A lone methionine on a β-strand stood out at this site, a greasy side chain on a surface rich in arginines and lysines. It belonged to the target, a metalloregulator of the ArsR/SmtB transcription factor family.

Target sequence: MAAKQKSFNMERFFQALGDNTRLRLLNLMGDQELCVCYFVEILGQSQPKISRHLAYLRNAGIVTARRDGKWMHYRIVMPPNEGAAQVLQQMLQWFKEEKTMQADRAKLTKACCMPEKFGTLQGVPLPTPVNSFPILASR

The starting design was a helical minibinder of 73 residues: RMSFEELYAQLGDDEEAAQAAEILYLELEPYMDSTDPEEVQFVRDYLEEYEGDDDLDEEIRAFLARLREDLAA

The predicted pose of the binder on its target:
């Protein structure tokens, strides 16, 4: 039987990283799993547009989706290629020093602490910590 | 009613389109049979905006158009 799993594609991986919205999504996810509602609120884009970007990232092997009732959650996963995983890890470290990425993360922190000030976030599950790069950490 | 499985079959081996269709399914499926007017409107708005994207795969676009017609009935 031919393998059903998606093979890693280097071009698709780098093309996925070549978009400002997708970089902001990855920055917000970082080491946590987020409901799509947070992306909508923080980035100010509609859910369908954000979900198209997340599908693109999923197709590139960078992101995975999880449904919990009516809520969709997204997190970064380690690509099946070690080099790509290292690129992602270093990229996320780089983003910690970028002003725009810092501002997005600050807004996420505020949204988590004061969800009532964000109409689209009432009742939304809080982000949860994840370890997206377990293999690299164990080296 | 129209099945996302039928959409997946029409997409064949187009991995990018299949991933987009799967995310569409996962995000909308909990609301498809809702009688809550706000949830019904959420689905309609979602489909309308998604369908308006010029980069959309033709099979997905046709599927969305039929789904919108079903909701309008």
């Amino acid at each position: 039987m031919a393998a059903k799993q998606k093979s890693f594609n280097m071009e698709r991986f780098f093309q996925a990283l070549g978009d400002n919205t997708r970089l902001r999504l990855l920055n917000l996810m970082g080491d946590q799993e987020l409901c799509v509602c947070y992306f909508v609120e923080i980035l100010g884009q509609s859910q369908p547009k954000i979900s198209r970007h997340l599908a693109y990232l999923r197709n590139a092997g960078i992101v995975t989706a999880r449904r919990d009732g009516k809520w969709m959650h997204y997190r970064i996963v380690m690509p099946p290629n070690e080099g790509a995983a290292q690129v992602l890890q270093q990229m996320l470290q780089w983003f910690k020093e970028e002003k725009t990425m810092q501002a997005d993360r600050a807004k996420l922190t505020k949204a988590c602490c004061m969800p009532e000030k964000f109409g689209t976030l009432q009742g939304v599950p809080l982000p949860t910590p994840v370890n997206s790069f377990p293999i690299l950490a164990s080296r | 009613r129209m099945s996302f499985e039928e959409l997946y079959a029409q997409l064949g081996d187009d991995e990018e389109a299949a991933q987009a269709a799967e995310i569409l399914y996962l995000e909308l499926e909990p609301y498809m049979d809702s009688t809550d007017p706000e949830e019904v409107q959420f689905v309609r708005d979602y489909l309308e905006e998604y369908e308006g994207d010029d980069d959309l795969d033709e099979e997905i676009r046709a599927f969305l158009a039929r789904l919108r017609e079903d909701l309008a009935a």

All structures and effects on binding described here were computed, and none was measured. Each round altered the reference, meaning the best design up to that point, and was compared with it.

## Round 1: I23W

I23W, in the binder's second helix, ranked worse than the start. Neither design could be placed reliably on the target, so no contact explained the cost of trading isoleucine for a bulky indole.

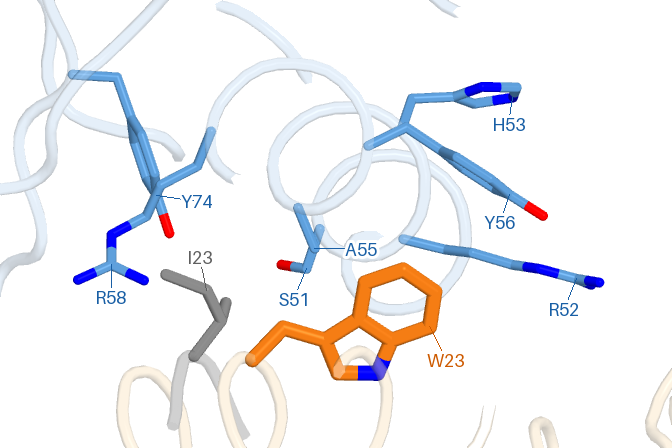
I23W near target Ala55, Arg58 and Tyr74, with the old side chain gray, the new one orange and target residues blue. These views use one predicted model apiece and draw its polar contacts as dashes; the text counts only contacts that most of the models share.

## Round 2: E27Q

The calculation disfavored E27Q. This change, one turn further along the helix, removed a negative charge while keeping the side chain's shape. The binding position remained uncertain.

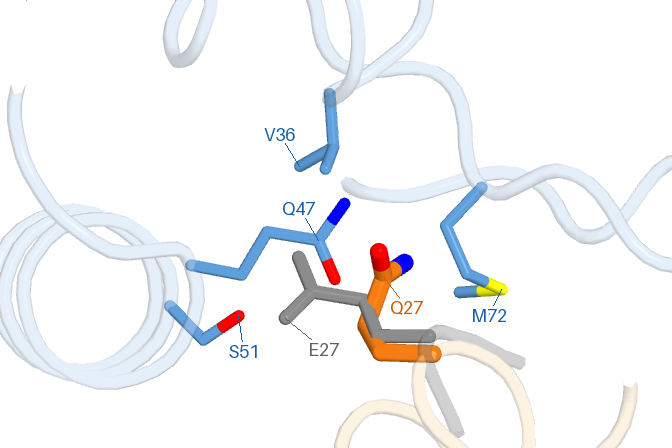
E27Q near target Gln47, Ser51 and Met72, with the old binder overlaid on the new pose.

## Round 3: E29H and L56M

With E29H and L56M together, predicted binding was reduced. One removed an acid from the second helix and the other exchanged hydrophobic residues in a loop. There were no dependable contacts to separate their effects.

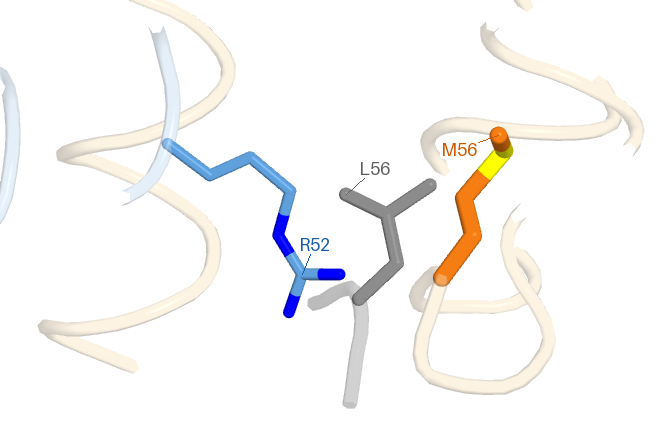
L56M beside target Arg52.

## Round 4: E27K

E27K ranked worse. Both neutralizing and reversing this charge had now been unfavorable, suggesting a preference for the acid near a basic surface, although the docking was still unresolved.

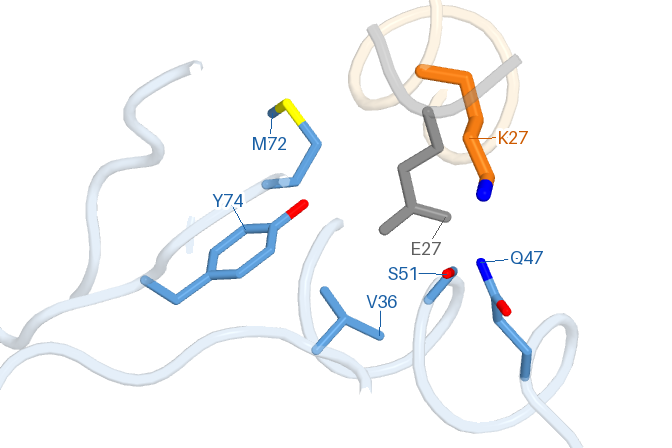
E27K near target Gln47, Ser51, Met72 and Tyr74.

## Round 5: E22S and L26A

The design with E22S and L26A was predicted to bind more weakly. Both changes shortened side chains on one face of the second helix, giving up a charge and some hydrophobic surface. No trustworthy complex emerged to show which mattered.

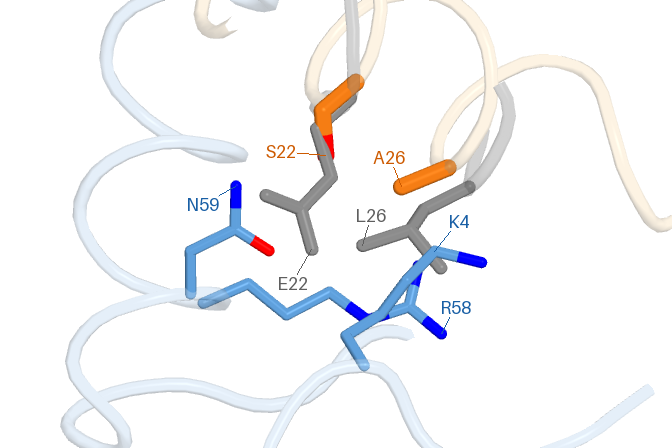
L26A and E22S with target Lys4, Arg58 and Asn59, the old binder overlaid on the new pose.

## Round 6: L26D

L26D was disfavored, again without a settled binding position. Aspartate is short, charged and a poor helix former, so it may have been an awkward substitute for leucine even near target arginines. The starting design remained the reference.

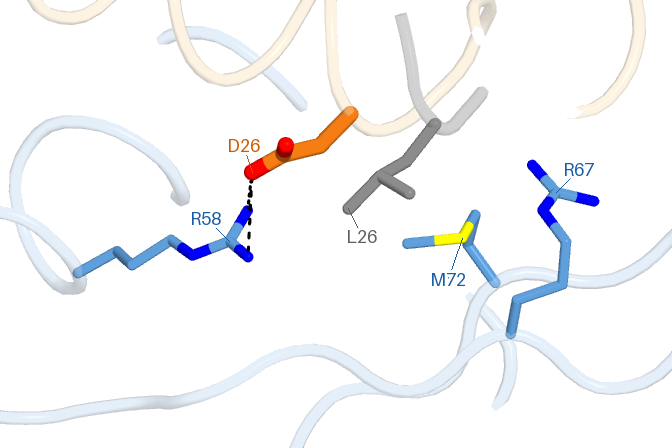
L26D near target Arg58, Arg67 and Met72.

## Round 7: Q19E, L26M and I60M

The combination of Q19E, L26M and I60M ranked far better, and a well-defined complex appeared for the first time. The binder's Glu19 formed a salt bridge with target Arg58 and lay against Ala55 and Asn59 on the same target helix. The binder's Met26 met target Met72, pairing two flexible, nonpolar side chains. Met60, in the binder's fourth helix, made no consistent contact with the target.

A charge pair and a hydrophobic contact two turns apart could plausibly have anchored the second helix, but no change was tested alone. All three were carried into the new reference.

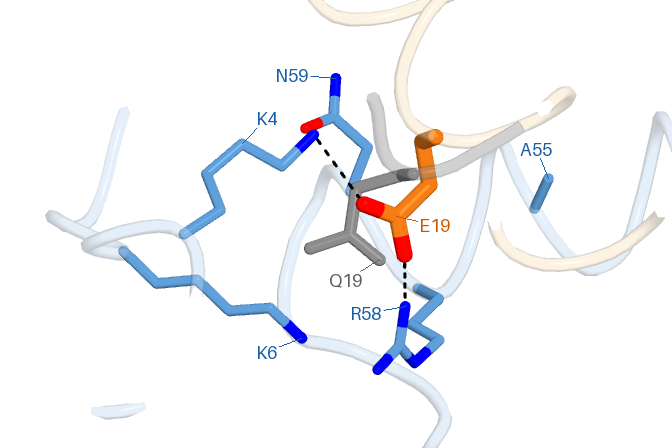
Q19E near target Ala55, Arg58 and Asn59.

## Round 8: E29I

E29I left predicted binding essentially unchanged. The binder's Glu29 had formed a salt bridge with Arg67 on a target strand, and isoleucine rested against that arginine instead. Elsewhere, binder Asp53 stopped leaning on target Arg52. Arginine has a hydrocarbon stem as well as a charged tip, so nonpolar contact may have compensated for the lost charge pair. The reference kept Glu29.

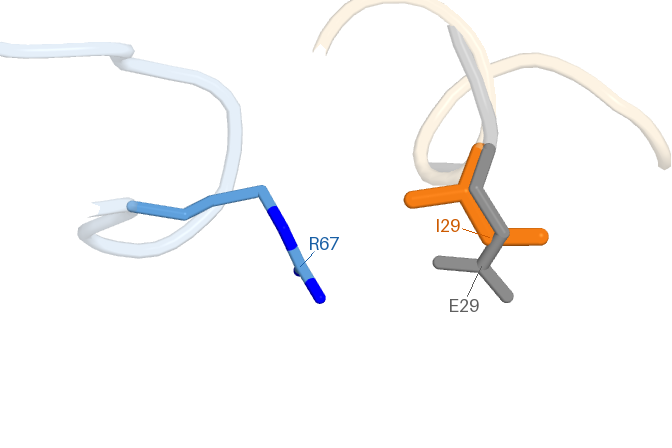
E29I beside target Arg67.

## Round 9: E16I and I23F

Together, E16I and I23F ranked far worse, and the complex could no longer be modelled with confidence. The binder's Glu16 had touched target Tyr56, while Ile23 had nestled against target Ala55 and Arg58. Tryptophan had also fared poorly at binder position 23, so that spot may have had too little room for an aromatic ring. E16I could nevertheless have contributed.

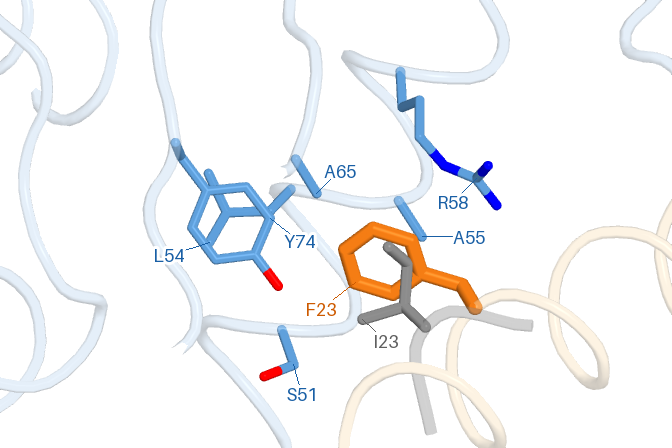
I23F among target Ser51, Ala55, Arg58 and Tyr74.

## Round 10: E19K, E22I and Y46E

Predicted binding was sharply reduced by E19K, E22I and Y46E, which left no reliable docking. The binder's Glu19 and Glu22 had both formed salt bridges with target Arg58. The changes removed both acids and introduced a lysine that would be expected to repel the arginine. In the binder's third helix, Tyr46 also gave up the ring that had covered target Gln47 and Pro48. Either disruption might have accounted for the result.

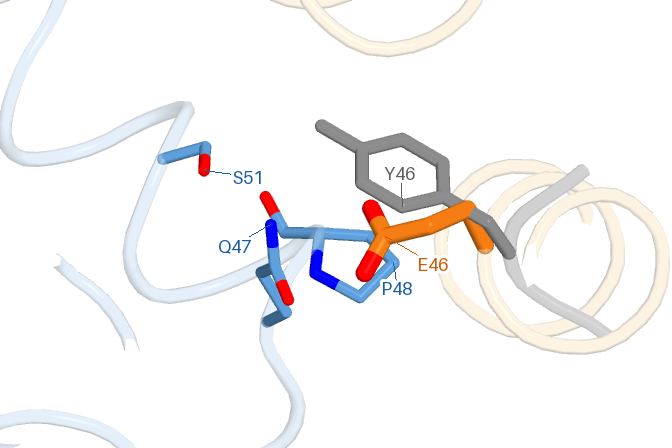
Y46E near target Gln47, Pro48 and Ser51, with the variant overlaid on the earlier pose.

## Round 11: P30E, Y31D and E39W

The calculation strongly disfavored P30E, Y31D and E39W, and the binder's placement became uncertain. All three original residues had engaged Lys70 in a target loop. The binder's Pro30 and Tyr31 had lain against it, with Pro30 also touching target Arg67, and Glu39 had supplied a salt bridge. Two new acids near a lysine might look attractive, but they probably could not replace this fitted arrangement of rings and charge.

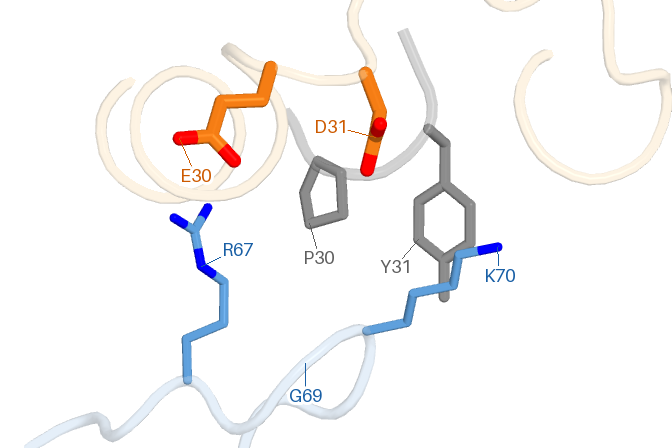
P30E and Y31D near target Arg67, Gly69 and Lys70, with the variant overlaid on the earlier pose.

## Round 12: F42N

F42N was predicted to bind more weakly. In the binder's third helix, Phe42 had pressed against target Gln47, whereas the smaller, polar asparagine made no lasting contact. The binder's Glu27 also lost its hydrogen bonds to target Gln47 and Tyr74. This single change suggested that the phenyl ring both supplied contact surface and helped hold a neighboring polar network in place.

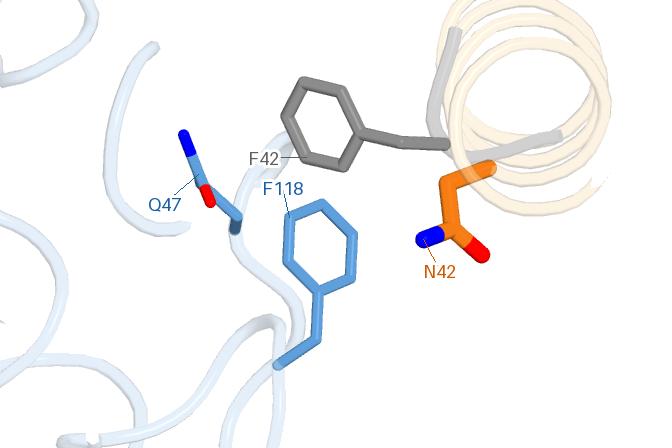
F42N with target Gln47 and Phe118.

## Round 13: Y50R, L56I and E69A

A design carrying Y50R, L56I and E69A ranked far worse and had no dependable binding position. Of the three binder residues, only Tyr50 had steadily touched the target, at Arg52. Aromatic rings pair well with arginine, while a second arginine risks repulsion. Y50R was therefore the likeliest cause, though the other two changes could have affected the binder's fold.

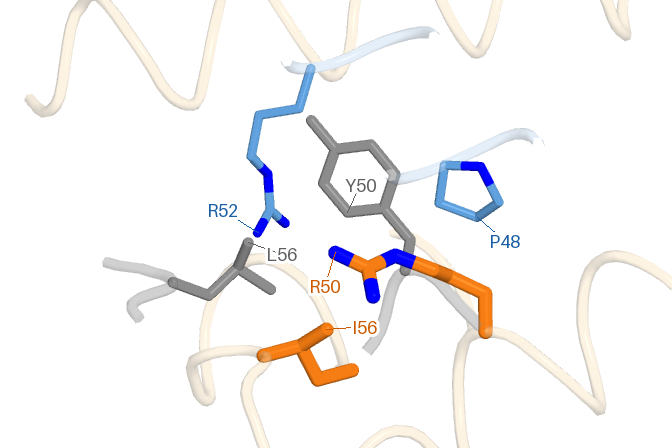
Y50R and L56I with target Pro48 and Arg52.

## Round 14: E19H and Q41R

E19H with Q41R improved predicted binding. The binder's His19 gave up glutamate's salt bridge to target Arg58 and its contact with Ala55, but hydrogen-bonded to both Arg58 and Asn59 while lying against them. Binder position 41, in the third helix, made no consistent target contact before or after. The binder's Glu15 also gained a contact with target Lys6.

A negative charge at position 19 thus appeared dispensable, perhaps because histidine offered a flat, hydrogen-bonding ring while binder Glu22 remained available to pair with the arginine. Neither change was isolated, and both entered the reference.

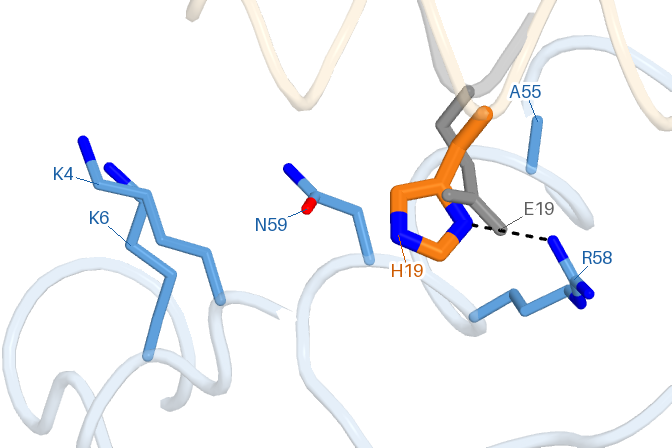
E19H near target Lys6, Arg58 and Asn59.

## Round 15: E15Q, M26R and E27Y

With E15Q, M26R and E27Y, the design was predicted to bind far more weakly and lost its defined placement. The binder's Glu15 had formed salt bridges with target Lys6 and Arg12, and Met26 had rested on target Met72. The binder's Glu27 had also touched Met72 while hydrogen-bonding to target Gln47, Ser51 and Tyr74.

Tyrosine probably could not reproduce that network, and a carboxylate's ability to accept several hydrogen bonds may also explain the earlier results with glutamine and lysine. Arginine, meanwhile, put a charge at a nonpolar contact. The blame could not be divided among the three.

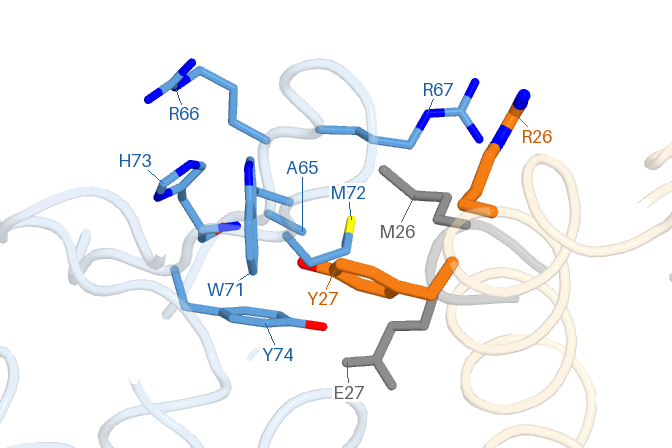
E27Y and M26R near target Arg67, Met72 and Tyr74, with the variant overlaid on the earlier pose.

## Round 16: Q10G

Q10G was strongly favored by the calculation and became the reference. Neither glutamine nor glycine at this binder loop position held a contact with the target. Elsewhere, binder Asp53 lost its close fit against target Arg52, although the two formed a salt bridge in the resulting model. The contacts did not explain the gain. Glycine tolerates unusual backbone angles and may have eased the turn leading into the second helix.

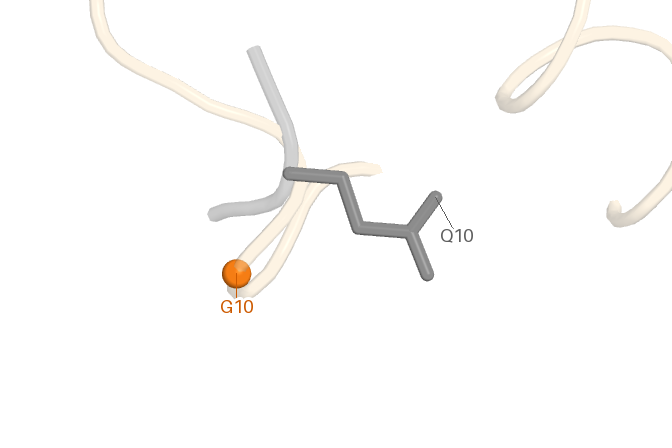
Q10G, with no target residue close enough to be drawn.

## The final design and what the target favored

The best design overall carried Q10G, Q19H (by way of glutamate), L26M, Q41R and I60M. It ranked far better than the start and had a confidently predicted interface.

Final sequence: RMSFEELYAGLGDDEEAAHAAEILYMELEPYMDSTDPEEVRFVRDYLEEYEGDDDLDEEMRAFLARLREDLAA

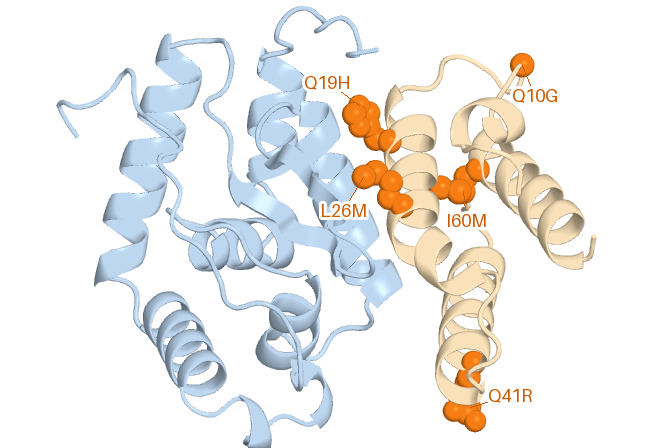
The final complex, with the target pale blue, the binder pale orange and side chains that differ from the start as orange spheres.

The predictions favored an interface carried by the binder's second and third helices. On the second, they favored hydrogen-bonding histidine at 19 and an acid at 22 for target Arg58, compact isoleucine at 23 against target Ala55, methionine at 26 against target Met72, and glutamate at 27 for target Gln47, Ser51 and Tyr74. Binder position 29 accepted either glutamate or isoleucine.

The binder's Pro30, Tyr31 and Glu39 surrounded target Lys70, while aromatic rings at binder positions 42, 46 and 50 covered target Gln47, Pro48 and Arg52. Away from the interface, glycine was preferred at binder position 10.

The calculations argued against aromatics at binder position 23, short or charged residues at 26, replacing Glu27, a small polar residue at 42, and positive charges facing the target's arginines. The preferences at 10, 27 and 42 rested on single changes, while most others were inferred at least partly from changes made together.